Target, an N-acetyltransferase domain-containing protein: MTGLSFRTAVAADLPRVVALIADDAIARSRTGEVGPPHEAAFASIDADPHNELVVVELDGEVVGTMQLTVIPGISRNGASRLLVEAVRVDRRLRGQGVGRAMMAWAHAWGVARGCTLAQLTSDKQRADAHRFYRSIGYEQSHEGFKRPLPPR

Starting binder, a 66-residue minibinder: MITLKDLKLLKKFELNGKNFELYQEISNPDFQVIYADGGKPVALLIKGELYASADYTPEEALELAR

The predicted pose of the binder on its target:
């Protein structure tokens, strides 16, 4: 896919980023509803040198988003891990290589920051996503466990 | 497949007063990446296709692809 470009998200991108994450097949709007929790989360990401919210553009339109995190570690001889989260591509462009380009960008991003392992989780029901990640070299080697924590 | 320990530095260069490094994956020579100072990727070249940072003009992106 030619014409893709990557950049750090800015606050003005939030409506589009929220829309991509919602993955609403019925909504024809290219924007989503942004509230104070989204704004606070963005400010936290923007201030964190280990974190970047990335958007991908095609023809001046944001068509994908992902969140990248460096996780420093002791246990792997001081090696850091790259965590890739919330990978979303506009439904109209799925299957056209945008996801592959995004993951290549993410891996290059992590390498520059000393990451020697890339990791992610995917919903157990997303067989298409599992096939995609295996096709680009990820191993489905672990189980994911989640537990809610109380609000403050 | 990109292996994080398998990049070979091909050249260092300057564009508009900024320094860059071009790497190629040893096991996959169709994959190249350009990093700016500070370690940000600024461009990928994969089988001749350019995926660049939006921080560059079209002219700058073409120069990075050279």

The site lay along a target helix running through Ala101, Trp105, Ala108 and Ala112. It was flanked by the target's N-terminal segment, Met1 to Arg7, and by the strand and loops around Thr116, Ala118 and Tyr138. All structures and effects on binding here were computed, so they are plausible estimates rather than measurements.

## Round 1: Glu49Gln

The starting design, the first template, could not be placed reliably on the target, so Glu49, in its fifth strand, had no known partners. Glu49Gln left computed binding about level. Removing the charge did not settle the pose, and the template stayed.

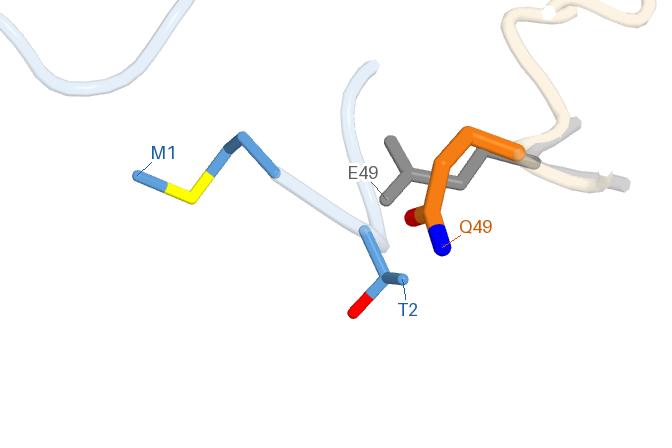
Glu49Gln near target Met1 and Thr2, with the old side chain gray, the new one orange and target residues blue. Only one of the repeated predictions is pictured each time, with dashes for its possible hydrogen bonds; some don't hold up in repeat predictions, and the text doesn't count them.

## Round 2: Ala54Ser

Ala54Ser added a hydroxyl to a binder loop whose contacts were likewise unknown. Predicted affinity hardly moved. The placement remained uncertain, and the swap was dropped.

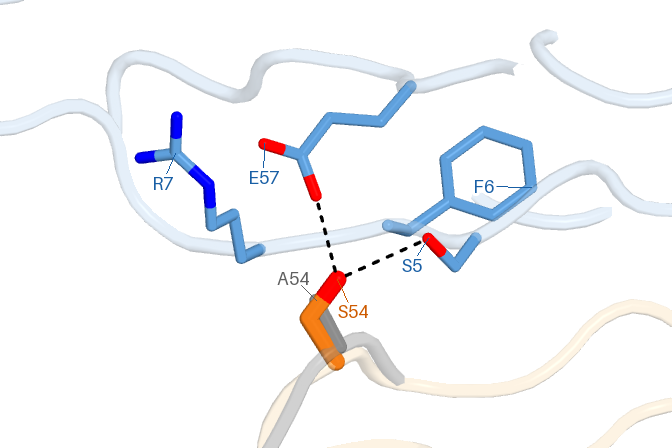
Ala54Ser with target Ser5, Phe6, Arg7 and Glu57.

## Round 3: Tyr35Thr/Pro41Glu

Tyr35Thr/Pro41Glu replaced two rings in the binder's third and fourth strands, neither with established partners. Computed binding went down, and the pair was discarded. With still no dependable pose, contacts could not explain the loss.

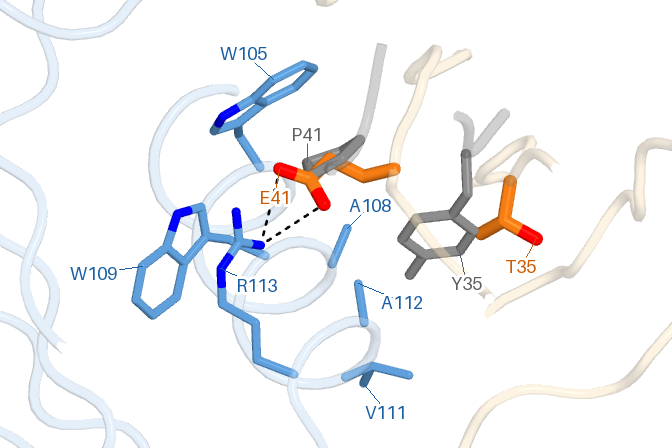
Tyr35Thr/Pro41Glu with target Trp105, Ala108, Trp109 and Ala112.

## Round 4: Tyr51Asp

Tyr51Asp put a small acid in place of a fifth-strand aromatic with no defined contacts. The result was a large predicted gain, and this became the template. The binder now had a definite position, but Asp51 only grazed target Met1, Leu4 and Ala101, too little to explain the gain.

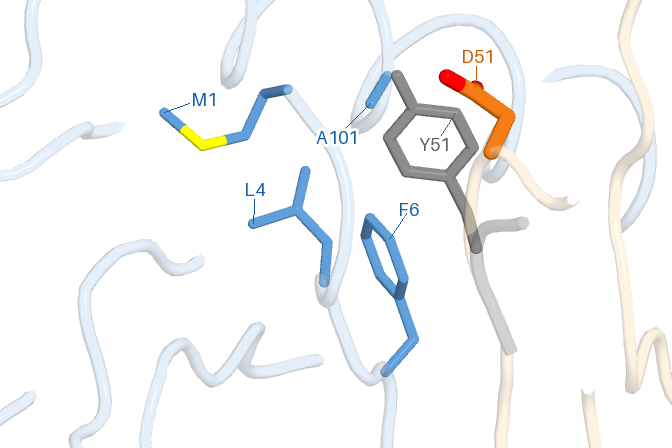
Tyr51Asp with target Met1, Leu4, Phe6 and Ala101.

## Round 5: Leu4Lys

Leu4Lys changed a binder loop residue that nestled against target His107, Val111, Cys115, Thr116, Leu117 and Ala118, with a backbone hydrogen bond to Thr116. Predicted affinity fell sharply, so leucine stayed. The variant had no reliable pose, probably because this largely nonpolar pocket could not accommodate a charge.

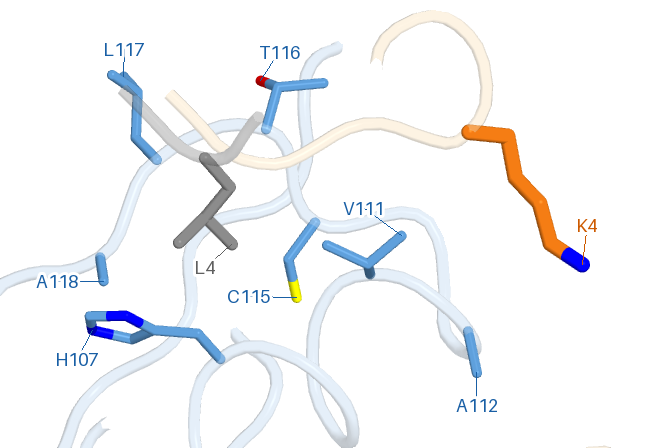
Leu4Lys overlaid on the earlier pose, with target His107, Val111, Thr116 and Ala118.

## Round 6: Leu44Ile

Leu44Ile moved the branch point of a fourth-strand side chain resting on target Ala104 and Trp105. The swap was predicted to boost binding and entered the template. Ile44 had the same partners, so contacts offered no explanation, though isoleucine's general preference for strands may have helped.

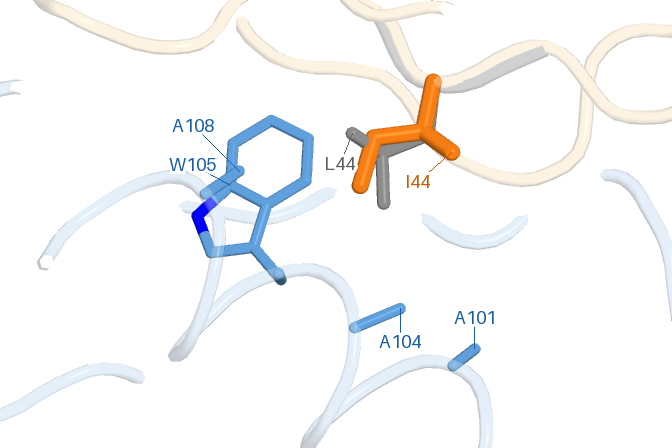
Leu44Ile with target Ala101, Ala104, Trp105 and Ala108.

## Round 7: Tyr35Phe/Ser53Pro

Tyr35Phe/Ser53Pro altered two hydrogen-bonding residues. Binder Tyr35 lay against target Ala108 and Ala112 and bonded to the Ala108 backbone, while Ser53 paired its backbone with target Leu4 and Phe6.

The pair was computed to be strongly unfavorable and was dropped. No trustworthy pose remained. Phenylalanine lacks tyrosine's hydroxyl, and proline lacks the backbone NH used in strand pairing, so either could have been responsible.

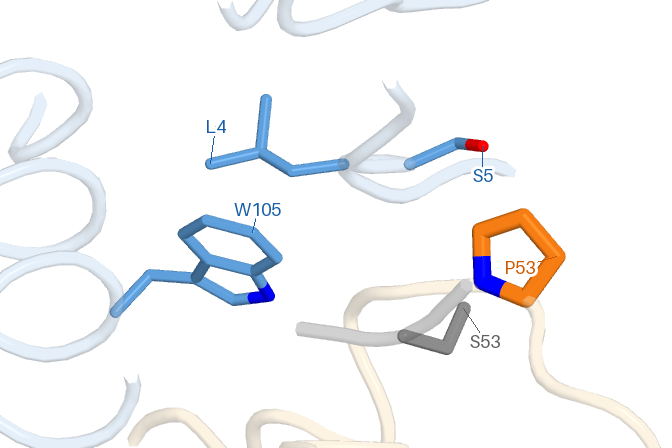
Ser53Pro with target Leu4, Ser5 and Trp105.

## Round 8: Ile2Ser

Ile2Ser shrank a binder loop residue that touched target His107, Ala118, Gly137 and Tyr138 and made a backbone hydrogen bond to Ala118. Computed binding went down steeply, and the template was kept.

Ser2 held no lasting contact. Binder Met1 also lost its packing on target Leu117 and its backbone bond to Glu139, and binder Leu4 lost its bond to Thr116. A hydrophobic side chain here apparently anchored the binder's whole N-terminus.

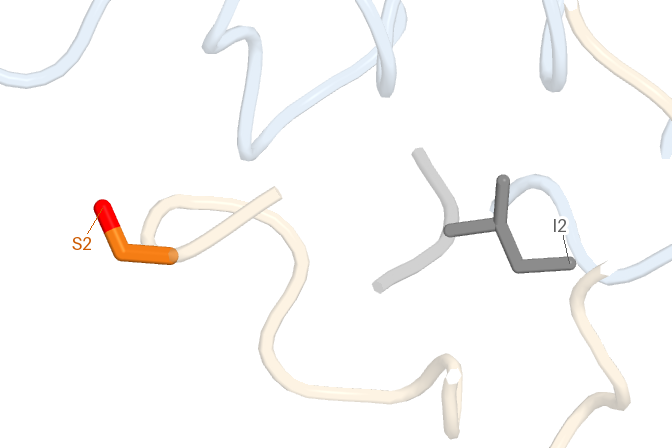
Ile2Ser, with the old binder laid onto the new pose.

## Round 9: Leu4Lys/Pro41Ile

Leu4Lys/Pro41Ile revisited the pocket around target Val111 and also replaced the proline lying on target Trp105, Ala108 and Trp109. A large predicted loss followed, and neither swap was kept.

Ile41 retained proline's partners, but Lys4 reached only Val111. The binder's N-terminus shifted, giving up backbone bonds to target Ala118 and Glu139 as Ile2 moved onto Val111 and Thr3 onto Thr116. Given round 5, lysine was the likelier cause.

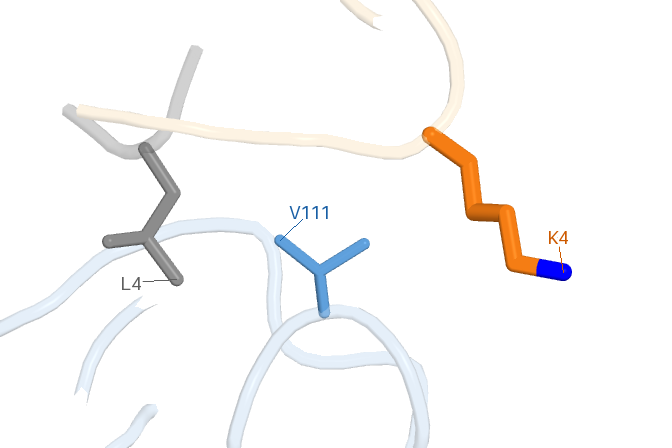
Leu4Lys with target Val111, the old binder laid onto the new pose.

## Round 10: Pro41Ile/Asp51Tyr

Pro41Ile/Asp51Tyr replaced the same proline and restored the original tyrosine. In the current template, Asp51 formed a salt bridge with target Arg100. Predicted affinity rose, and both swaps were carried forward.

Ile41 again covered target Trp105, Ala108 and Trp109. Tyr51 traded the salt bridge for packing against target Leu4, Phe6 and Ala101 and a hydrogen bond to the Met1 backbone. The strand pairing rearranged: binder Ala52 and Ala54 now bonded to the target Phe6 backbone, while Ser53 released target Leu4. Ala52 lost its packing on Phe6 and Trp105, and binder Val33 reached Ala108.

Neither swap could be credited alone. Since removing tyrosine had been favorable in round 4, its value probably depended on the surrounding residues.

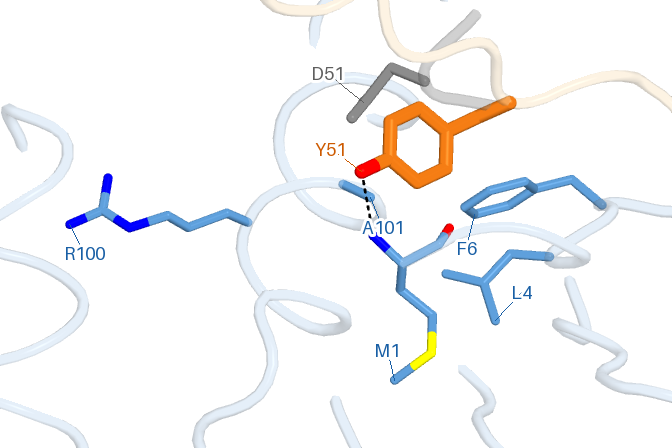
Asp51Tyr with target Met1, Leu4, Phe6, Arg100 and Ala101.

## Round 11: Thr3Asn/Leu7Asp

Thr3Asn/Leu7Asp changed binder Thr3, which brushed target Thr116 and Leu117, and Leu7, a first-strand residue resting on target Val111. The pair was predicted to diminish binding greatly and was set aside. Asn3 stayed as peripheral as threonine, while Asp7 scarcely reached Val111. Exchanging hydrophobic packing for a charge was the likelier cause, though it was not tested alone.

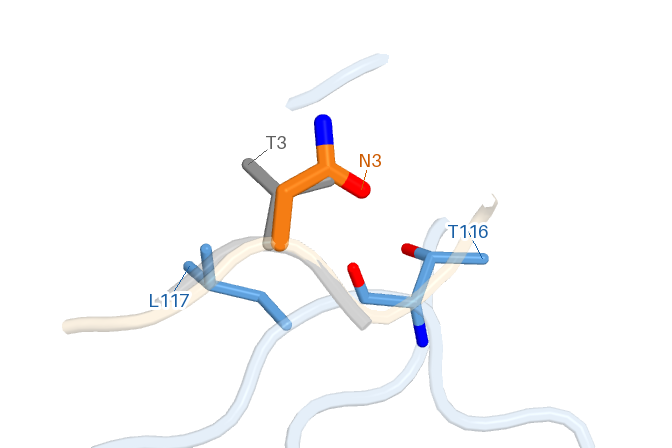
Thr3Asn with target Thr116 and Leu117.

## Round 12: Ala52Val

Ala52Val enlarged a fifth-strand residue whose backbone bonded to target Phe6. Computed binding was essentially unchanged, and alanine stayed. Val52 kept the bond and added contact with target Ser5, while binder Ser53 settled against Trp105. The backbone seemed to matter more here than the side chain.

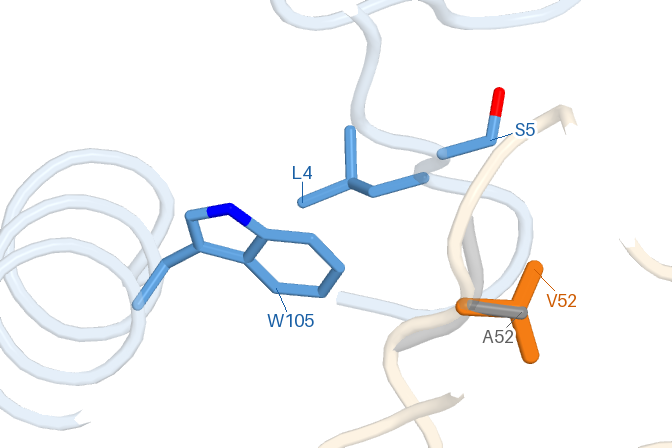
Ala52Val with target Leu4, Ser5 and Trp105.

## Round 13: Ser53Asn

Ser53Asn lengthened a binder residue that now only skimmed target Phe6 and Trp105. There was no clear predicted gain or loss, so the template stood. Asn53 leaned on Trp105, but a polar amide may have gained little from that ring.

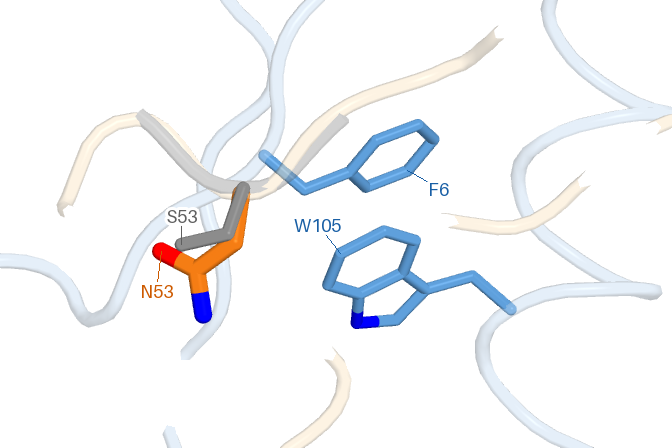
Ser53Asn with target Phe6 and Trp105.

## Round 14: Ala52Val/Ser53Asn

Ala52Val/Ser53Asn combined the last two swaps, at the backbone link to target Phe6 and the light contact with Trp105. Predicted affinity held steady, and the pair was not adopted. The added contacts with target Ser5 and Trp105 both reappeared, with no evident benefit from having them together.

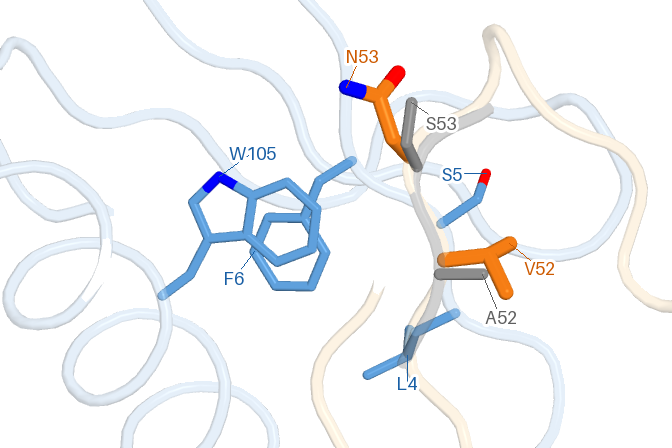
Ala52Val/Ser53Asn with target Leu4, Ser5, Phe6 and Trp105.

## Round 15: Ala52Val/Ala65Ile

Ala52Val/Ala65Ile changed the residue paired with target Phe6 and a binder helix residue with no regular target partner. The pair was computed to be roughly neutral and was left out. Val52 behaved as before, and Ile65 remained off the interface, which probably explained its lack of effect.

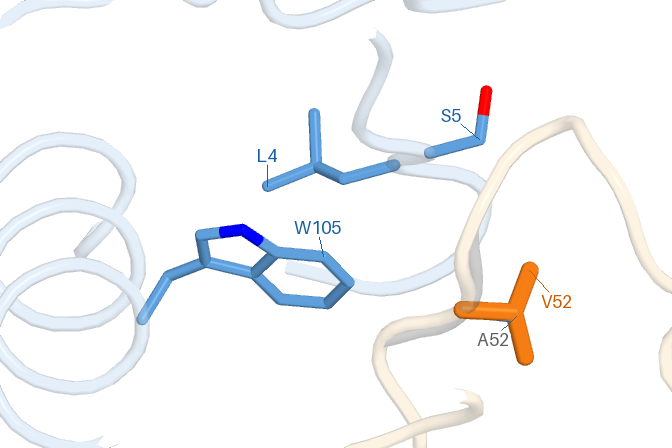
Ala52Val with target Leu4, Ser5 and Trp105.

## Round 16: Ile2Val

Ile2Val trimmed one carbon from the binder residue lodged among target His107, Ala118, Gly137 and Tyr138. Computed binding stayed about the same, and isoleucine was retained. Val2 lost His107 but kept the other partners and the backbone bond to Ala118. Unlike serine, it evidently offered enough hydrophobic surface.

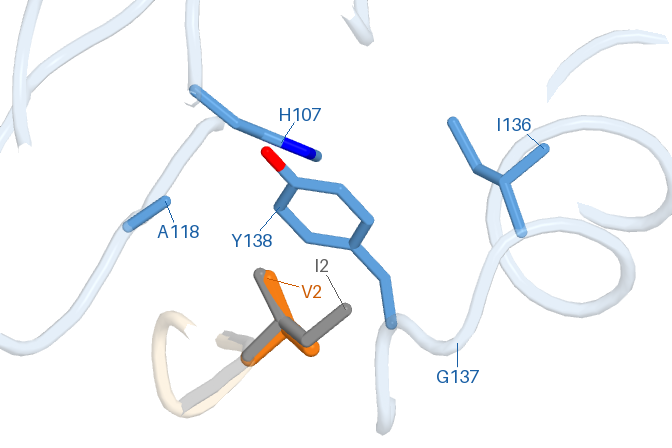
Ile2Val with target His107, Ala118, Gly137 and Tyr138.

## Round 17: Ile44Phe

Ile44Phe placed an aromatic ring where the binder met target Ala104 and Trp105. Predicted affinity fell heavily, and the swap was rejected. Phe44 kept those partners and added target Phe6 and Ala101. Binder Met1 and Ser53 also gained contacts, but Val33 lost target Ala108. The ring may have been too bulky for the binder's sheet to sit closely on the helix.

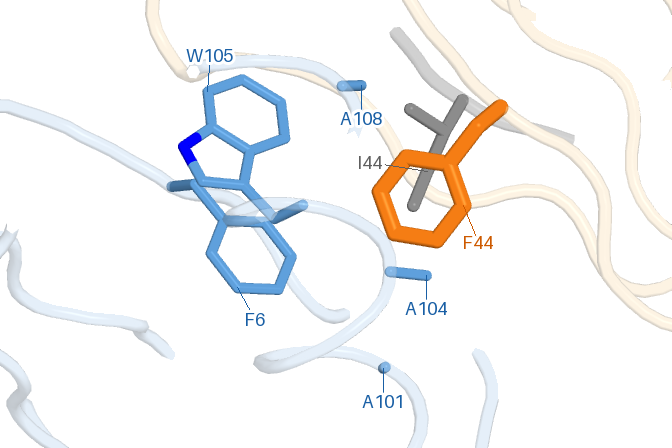
Ile44Phe with target Phe6, Ala101, Ala104 and Trp105.

## What the predictions favored

The best design came from round 10 and differed from the start only by Pro41Ile/Leu44Ile. Its predicted binding was far stronger, and its modelled interface was well defined.

Final sequence: MITLKDLKLLKKFELNGKNFELYQEISNPDFQVIYADGGKIVAILIKGELYASADYTPEEALELAR

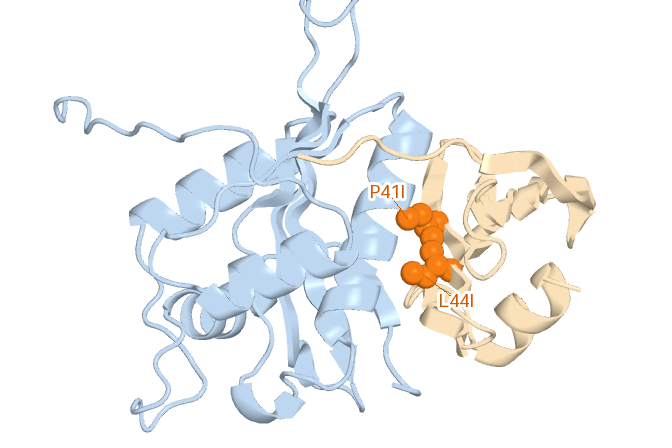
The whole final complex, with the target pale blue, the binder pale orange and side chains differing from the start as orange spheres.

The predictions favored a hydrophobic binder N-terminus: isoleucine or valine at position 2, leucine at 4 and probably leucine at 7, packed around target Val111 and Ala118. Backbone bonds from binder Met1, Ile2 and Leu4 to target Glu139, Ala118 and Thr116 secured this segment.

Against the target helix, they favored a nonpolar sheet face, with isoleucine at 44 and, less certainly, at 41. Binder Phe31, Val33, Tyr35 and Ile46 completed that face. At the target's N-terminus, binder Glu49 and Tyr51 supplied hydrogen bonds, and the backbones of 52 and 54 paired with target Phe6, leaving some side-chain freedom at 52 and 53.

The predictions argued against serine at 2, lysine at 4 and phenylalanine at 44. Aspartate at 7, proline at 53 and loss of the Tyr35 hydroxyl were also suspect, although each was tested only alongside another swap.